The binder, a nanobody, covers a mostly helical surface of UPF0147 protein B6U78_02595, where a tryptophan and several aliphatic side chains lie among acidic and basic residues.

Target sequence: MEKYEEIIKMMDALINDRTIPRNIRGAIDEAKNVLINSKDEEVVKISSAINILDEITNDPNMPLYARTRIWNIVSRLEEIRTKLEK

Starting nanobody: QVQLVESGGGLVQAGGSLRLSCAASGRTSSVVQMGWFRQAQGKEREFVATILLFSGRTYYTNSVKGRFTISRDDATNTVYLQMNSLKPEDTAIYYCAAFKPYYYDDDELLGPVSYWGQGTQVTVSS

Predicted structure:
């Protein structure tokens, strides 16, 4: 939980941003819930969250700034996953 | 700060190839993503390709998949866009961009989290 605290805050900022389409905000919320609530192993949870975010990055309705911030979140999740896998 | 310099644009016939380069200089150690965006006359700037610098993970807009390849030279802080099978609809100004980490808790960000090059024109004739 504590290791995801900053990432969750980044996700919450996007989830609460009404200039971002609702389907995109919903997918970010789903990825957040996987990180917080899934009982899977940490690497699996992170990979699942990344896959959810990947699916929305090609949505043509996504604002350009949201794309870059979602990719920023993915980069942070990949860093954590790599450290867990050694 | 981060400075970006694009090169490699030009005029090419449809079906041809170009390779764009973007060299990053300055305070580049915190840059986590680089990419290419383009703007055709009369249109909004759109995403083309990006690479996440920690993992090497890449993303492409659908219209360029299989034709364009983004790559990176870590030693020189340079990213490339290899553009093959070019079409007239690829005609645009191509911008290199670099992004630093976005941190929500830091409301006092003292500079941009995104940096853009001057752009390089790619023109594909039919």
């Amino acid at each position: 939980m504590e290791k995801y605290e900053e990432i969750i805050k980044m996700m919450d900022a996007l989830i609460n941003d009404r200039t971002i389409p609702r389907n995109i905000r919903g997918a970010i919320d789903e990825a957040k819930n996987v990180l917080i609530n899934s009982k899977d192993e940490e690497v699996v949870k992170i990979s699942s969250a990344i896959n959810i975010l990947d699916e929305i990055t090609n949505d043509p309705n996504m604002p350009l700034y949201a794309r870059t911030r979602i990719w920023n979140i993915v980069s942070r999740l990949e860093e954590i996953r790599t450290k867990l896998e050694k | 700060q981060v400075q970006l310099v694009e090169s490699g644009g030009g005029l090419v016939q449809a079906g041809g190839s170009l390779r764009l380069s973007c060299a990053a200089s300055g305070r580049t150690s915190s840059v986590v993503q680089m990419g290419w965006f383009r703007q055709a006359q009369g249109k909004e700037r759109e995403f083309v390709a990006t690479i996440l610098l920690f993992s090497g993970r890449t993303y492409y807009t659908n219209s360029v998949k299989g034709r364009f390849t983004i790559s990176r030279d870590d030693a020189t802080n340079t990213v490339y866009l290899q553009m093959n099978s070019l079409k007239p609809e690829d005609t645009a100004i191509y911008y290199c961009a670099a992004f630093k980490p976005y941190y929500y808790d830091d409301d006092e960000l003292l500079g941009p989290v995104s940096y853009w090059g001057q752009g390089t024109q790619v023109t594909v004739s039919s």

Nothing here is measured in a lab: structures are predicted, and each effect is called from the computed interface. Numbering is sequential along each chain, not by an antibody scheme.

At the start, binder Q33, F47, T50, L52 and Y59 surround target W71. CDR2 also reaches target D54 and E78, while CDR3 runs from target T68 and N72 to the N-terminal helix. Each variant is built on and compared with the incumbent, the best design so far.

## Variant 1: L52F+D105F

In CDR2, L52 rests on target W71 and V74; in CDR3, D105 has no steady partner. With L52F+D105F applied, predicted binding is reduced. No reliable pose emerges. Phenylalanine may crowd W71, but the two edits cannot be separated.

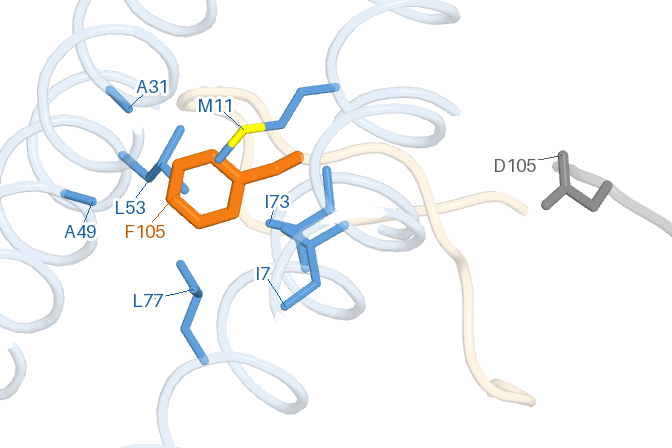
D105F overlaid on the earlier pose, with the old side chain gray, the new one orange, and target residues including M11, L53 and I73 blue. Only one of the repeated predictions is pictured each time, with dashes for its possible hydrogen bonds; the text counts only contacts that most of the models share.

## Variant 2: R57Y+Y102T+Y104E

R57 in CDR2 forms salt bridges with target D54 and E78. In CDR3, Y102 contacts target M10, R69 and N72, and Y104 lies on target K9 and A13. For this trio, modelled binding is lower. The pose is uncertain; losing salt bridges and aromatic packing together is a plausible cause.

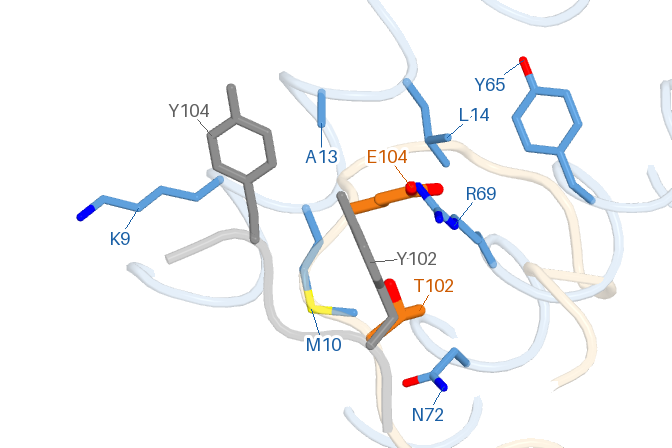
Y102T+Y104E overlaid on the earlier pose, near target K9, M10, A13 and R69.

## Variant 3: Y103F

Y103 in CDR3 leans on target R76. Looking at Y103F, the predicted binding verdict is unfavorable. Only a hydroxyl is removed, and without a dependable pose the contacts do not explain the loss.

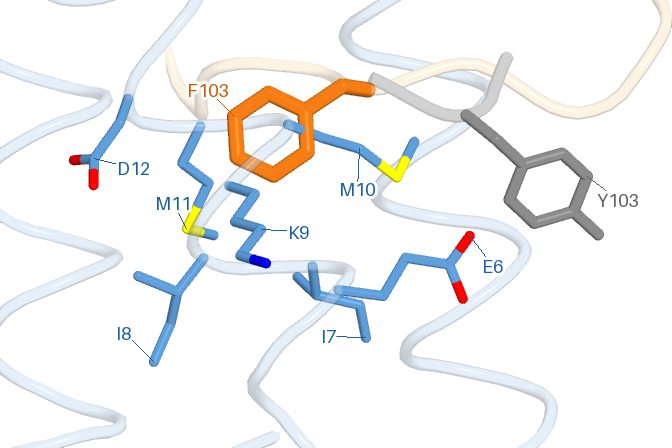
Y103F overlaid on the earlier pose, with target E6 through D12.

## Variant 4: Y102A+Y103N

Two CDR3 rings go: Y102, against target M10 and R69, and Y103, against target R76. With Y102A+Y103N applied, predicted binding is roughly maintained, and the incumbent stays. The pose is unresolved. Neither ring seems indispensable, a surprise after Y103F.

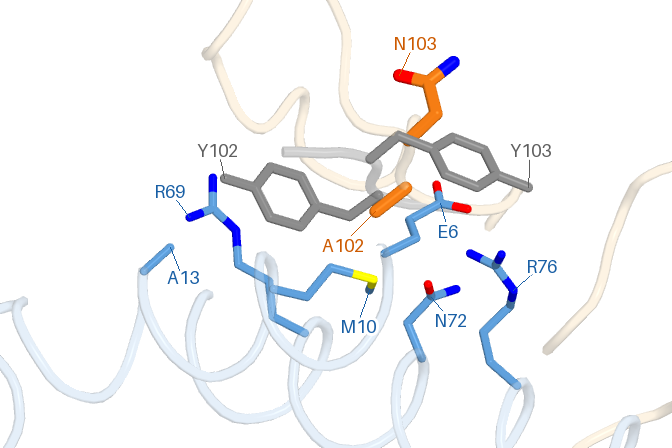
Y102A+Y103N with target M10, R69, N72 and R76.

## Variant 5: L52F+S55A

In CDR2, L52 touches target W71 and V74, and S55 hydrogen-bonds to target E78. For L52F+S55A, computed binding is lower, with no trustworthy placement. Alanine cannot make that side-chain bond. Both variants containing L52F lose, although neither isolates it.

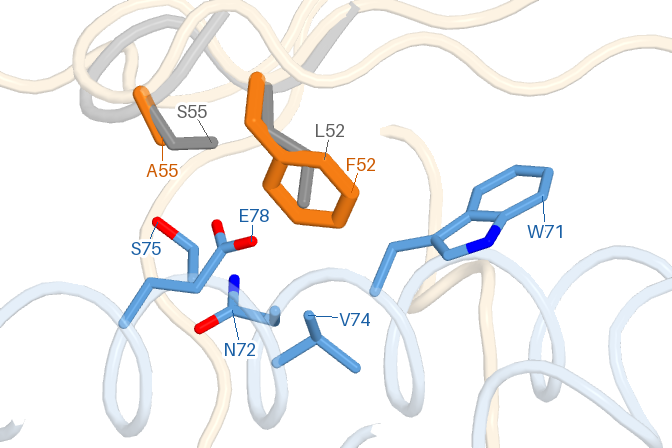
L52F+S55A overlaid on the earlier pose, near target W71, V74 and E78.

## Variant 6: R57K

Binder R57 bridges target D54 and E78, close to the like charge of target R81. Looking at R57K, the modelled binding verdict is unfavorable. The new contacts are uncertain, but charge alone appears insufficient: lysine may not span both acids as the broad guanidinium group does.

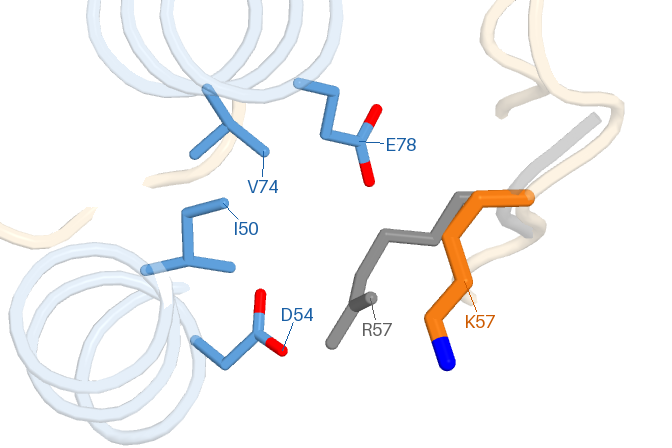
R57K overlaid on the earlier pose, with target D54 and E78.

## Variant 7: F99V

F99, early in CDR3, sits against target T68. With F99V applied, predicted binding is greatly enhanced, and this becomes the incumbent. V99 still touches T68. Binder Q33 gains a hydrogen bond to the T68 backbone, and binder P112 now meets target L64 and Y65. The smaller side chain probably lets its neighbors settle against the helix.

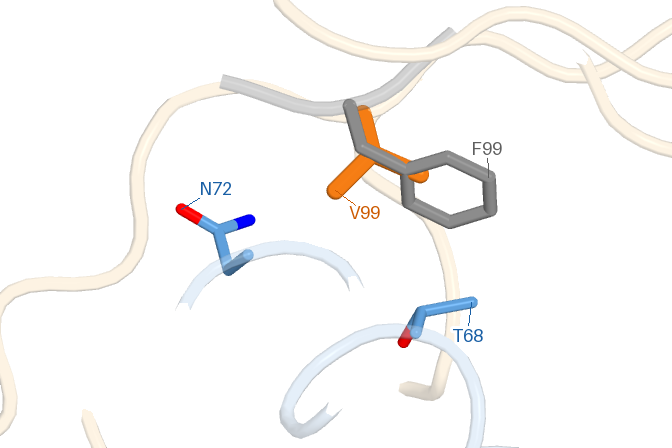
F99V with target T68 and N72.

## Variant 8: Y102Q+E108M+P112G

All three sit in CDR3. Y102 contacts target M10, R69 and N72, and E108 has no lasting contact. P112 covers target L64 and Y65 while its backbone bonds to target T68. For this set, expected binding is much lower. The complex is poorly defined; removing an aromatic ring and a rigid proline together might loosen the loop.

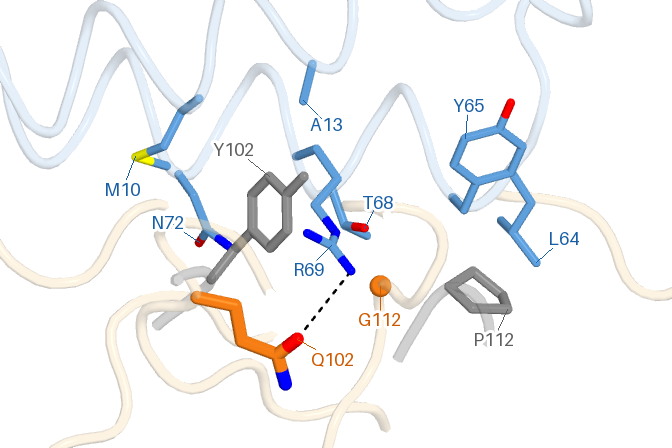
Y102Q+P112G with target M10, L64, Y65 and R69.

## Variant 9: F54L+R57K+L110F

In CDR2, F54 lies across target E78, E79 and T82, and R57 pairs with target D54 and E78. L110 in CDR3 grazes target R69. Looking at these edits, the computed binding verdict is strongly unfavorable. No clear pose results. R57K, already costly alone, likely contributes.

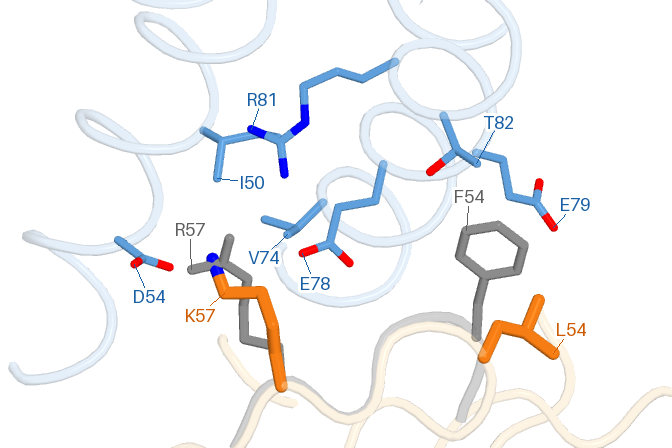
F54L+R57K overlaid on the earlier pose, near target D54, E78, E79 and T82.

## Variant 10: S114D

S114, late in CDR3, makes no consistent target contact. With S114D applied, predicted binding is sharply reduced. The pose is unreliable and the contacts offer no explanation, though the added charge could disturb the loop's base.

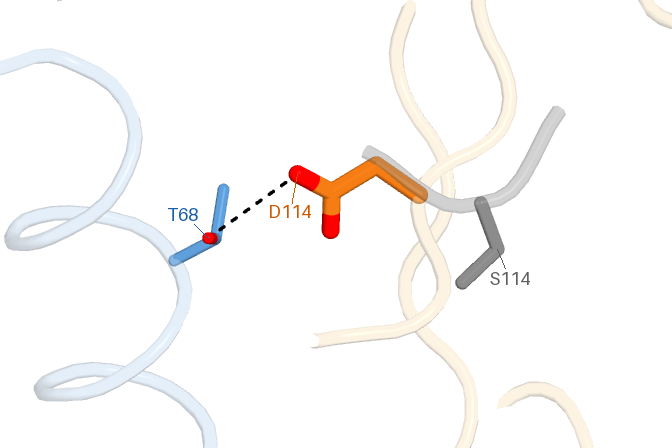
S114D with target T68.

## Variant 11: Q33A+E108M+P112G

Q33 in CDR1 bonds to the target T68 backbone and touches target W71. Binder E108 has no steady partner, and binder P112 contacts target L64, Y65 and T68. For this combination, modelled binding is much higher, and all three edits join F99V in the incumbent.

A33 only brushes target W71, which binder F37 and V99 now reach. M108 lies on target A13 and makes a backbone hydrogen bond to target R69. G112 keeps the backbone bond to T68, and binder V113 picks up target L64. Alanine may make room around W71 while methionine adds nonpolar contact. Variant 8 also contains E108M+P112G, so that pair does not guarantee a gain.

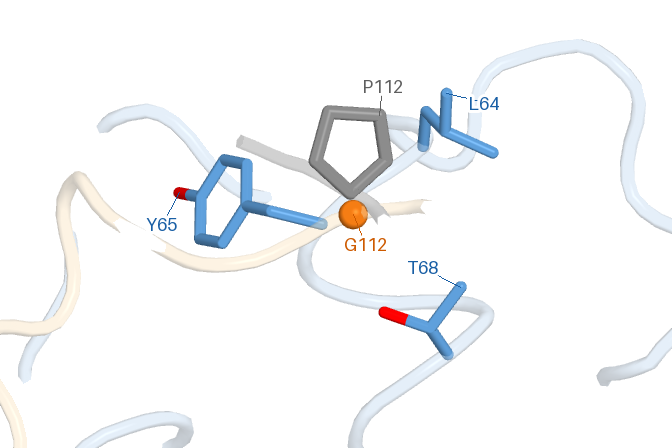
P112G with target L64, Y65 and T68.

## Variant 12: T50D+R57K+Y102F

T50 in CDR2 touches target W71, binder R57 bridges the two target acids, and binder Y102 contacts target M10, R69, N72 and R76. Looking at this trio, the predicted binding verdict is strongly unfavorable. The new contacts cannot be assigned. Burying a carboxylate beside W71 may compound the cost of R57K.

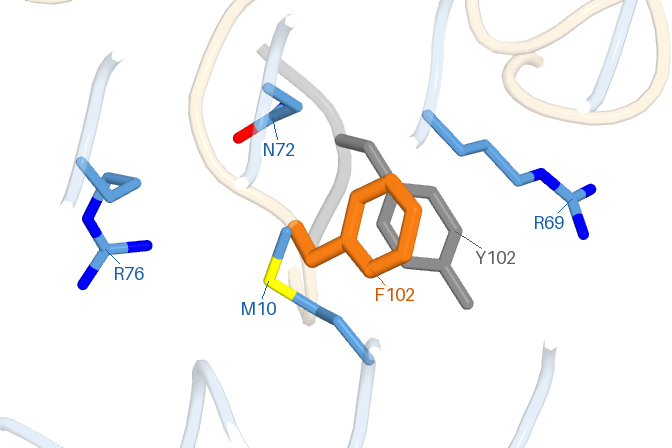
Y102F with target M10, R69, N72 and R76.

## Variant 13: T50V+R57Y

Binder T50 rests on target W71, and binder R57 pairs with target D54 and E78. With T50V+R57Y applied, computed binding is reduced. V50 retains W71, and Y57 touches target V74 and hydrogen-bonds to E78. However, both salt bridges vanish, as does the bond from binder S55 to E78. These losses probably outweigh new CDR3 packing against target M10 and R76.

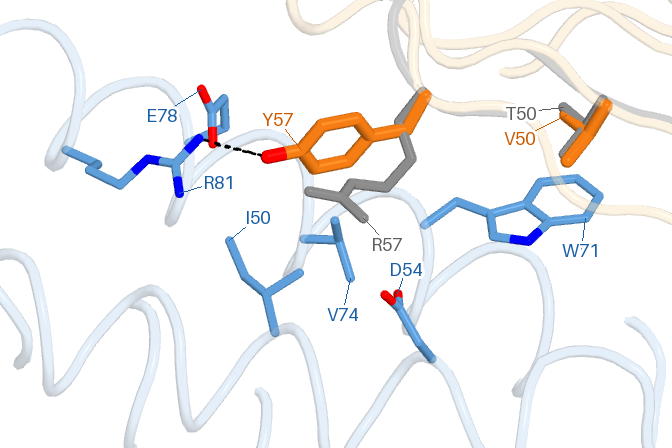
T50V+R57Y with target D54, W71, V74 and E78.

## Variant 14: P101R+Y102Q

In CDR3, P101 skims target N72, while Y102 lies against target M10, R69 and N72, its backbone bonding to target N72 and R76. For P101R+Y102Q, predicted binding is higher, and both edits enter the incumbent.

R101 forms a salt bridge with target E79, despite nearby R76. Q102 gives up M10, keeps the backbone bonds and adds a hydrogen bond to target T68. Binder M108 gains target D17 but loses its backbone bond to R69. The new polar pairings plausibly drive the gain, though neither edit is tested alone.

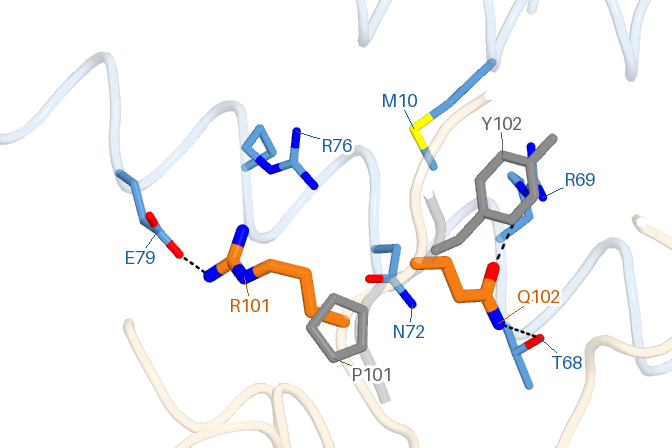
P101R+Y102Q with target T68, N72, R76 and E79.

## Variant 15: Y59E

Y59 in CDR2 hydrogen-bonds to target D54 and lies against target D54, T57 and W71. Looking at Y59E, the modelled binding verdict is strongly unfavorable. E59 keeps T57, forms a salt bridge with target R67 and hydrogen-bonds to W71. These apparently cannot replace the ring's packing and the D54 bond.

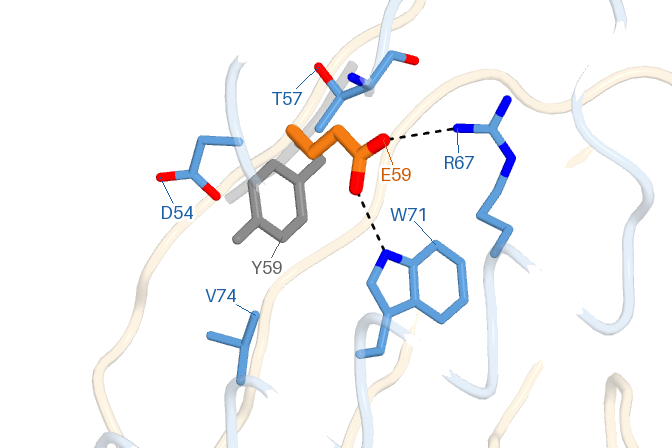
Y59E with target D54, T57, R67 and W71.

## Variant 16: Y59P

The same binder tyrosine, spanning target D54, T57 and W71, becomes proline. With Y59P applied, expected binding is greatly reduced. P59 scarcely reaches T57 and W71. Both replacements give up the ring and the D54 bond, which suggests a shared cause.

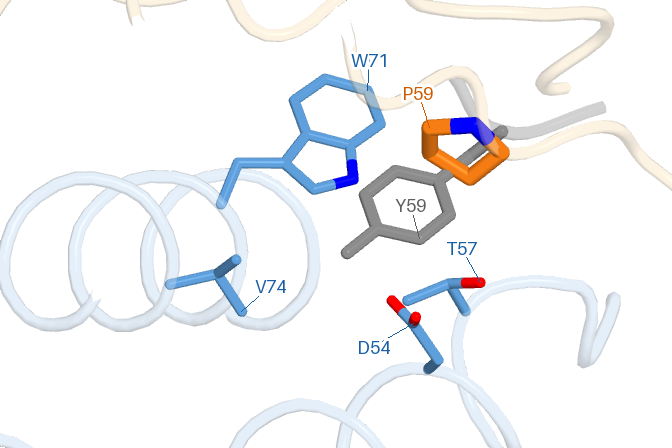
Y59P with target D54, T57 and W71.

## Variant 17: T50W+R101V+Q102D

Binder T50 touches target W71. In CDR3, R101 pairs with target E79, and Q102 bonds to target T68, N72 and R76. For these edits, predicted binding is much lower. No convincing pose forms. Tryptophan may overfill the space beside W71, and valine cannot keep the salt bridge.

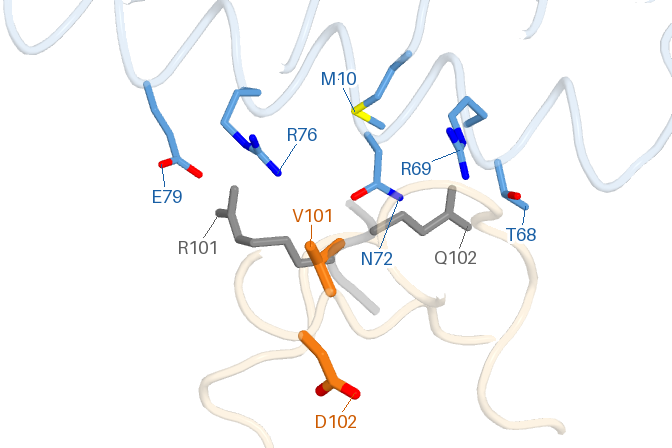
R101V+Q102D overlaid on the earlier pose, near target T68, R76 and E79.

## The resulting design

The best design is variant 14, which carries Q33A+F99V+P101R+Y102Q+E108M+P112G. It is predicted to bind far better than the start, with a confidently modelled interface.

Final sequence: QVQLVESGGGLVQAGGSLRLSCAASGRTSSVVAMGWFRQAQGKEREFVATILLFSGRTYYTNSVKGRFTISRDDATNTVYLQMNSLKPEDTAIYYCAAVKRQYYDDDMLLGGVSYWGQGTQVTVSS

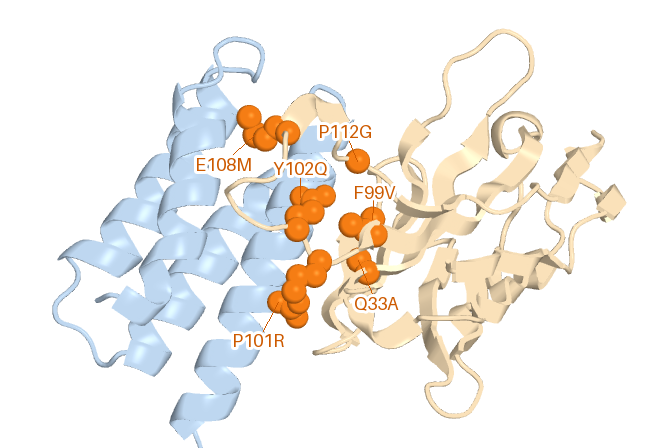
The final complex, with the target pale blue, the binder pale orange and the changed side chains as orange spheres.

## What the target wants

The predictions favor a snug, largely nonpolar cradle for target W71, built from binder F37, F47, T50, L52, Y59 and V99. Valine in place of phenylalanine at 99 is the only isolated gain. Variants with more bulk at 50 or 52, or an acid at 50, lose, though always alongside other edits.

At target D54 and E78, they favor the original CDR2, especially arginine at 57 to bridge both acids and tyrosine at 59 to combine packing with a hydrogen bond. Binder F54 and S55 add contacts to E78.

In CDR3, they favor arginine at 101 facing target E79 together with glutamine at 102 facing target T68. Methionine at 108 and glycine at 112 are favored as a set with alanine at 33 in CDR1. They argue against replacing binder R57 or Y59, even conservatively in the case of R57K, and against Y103F or S114D, whose costs the contacts leave unexplained.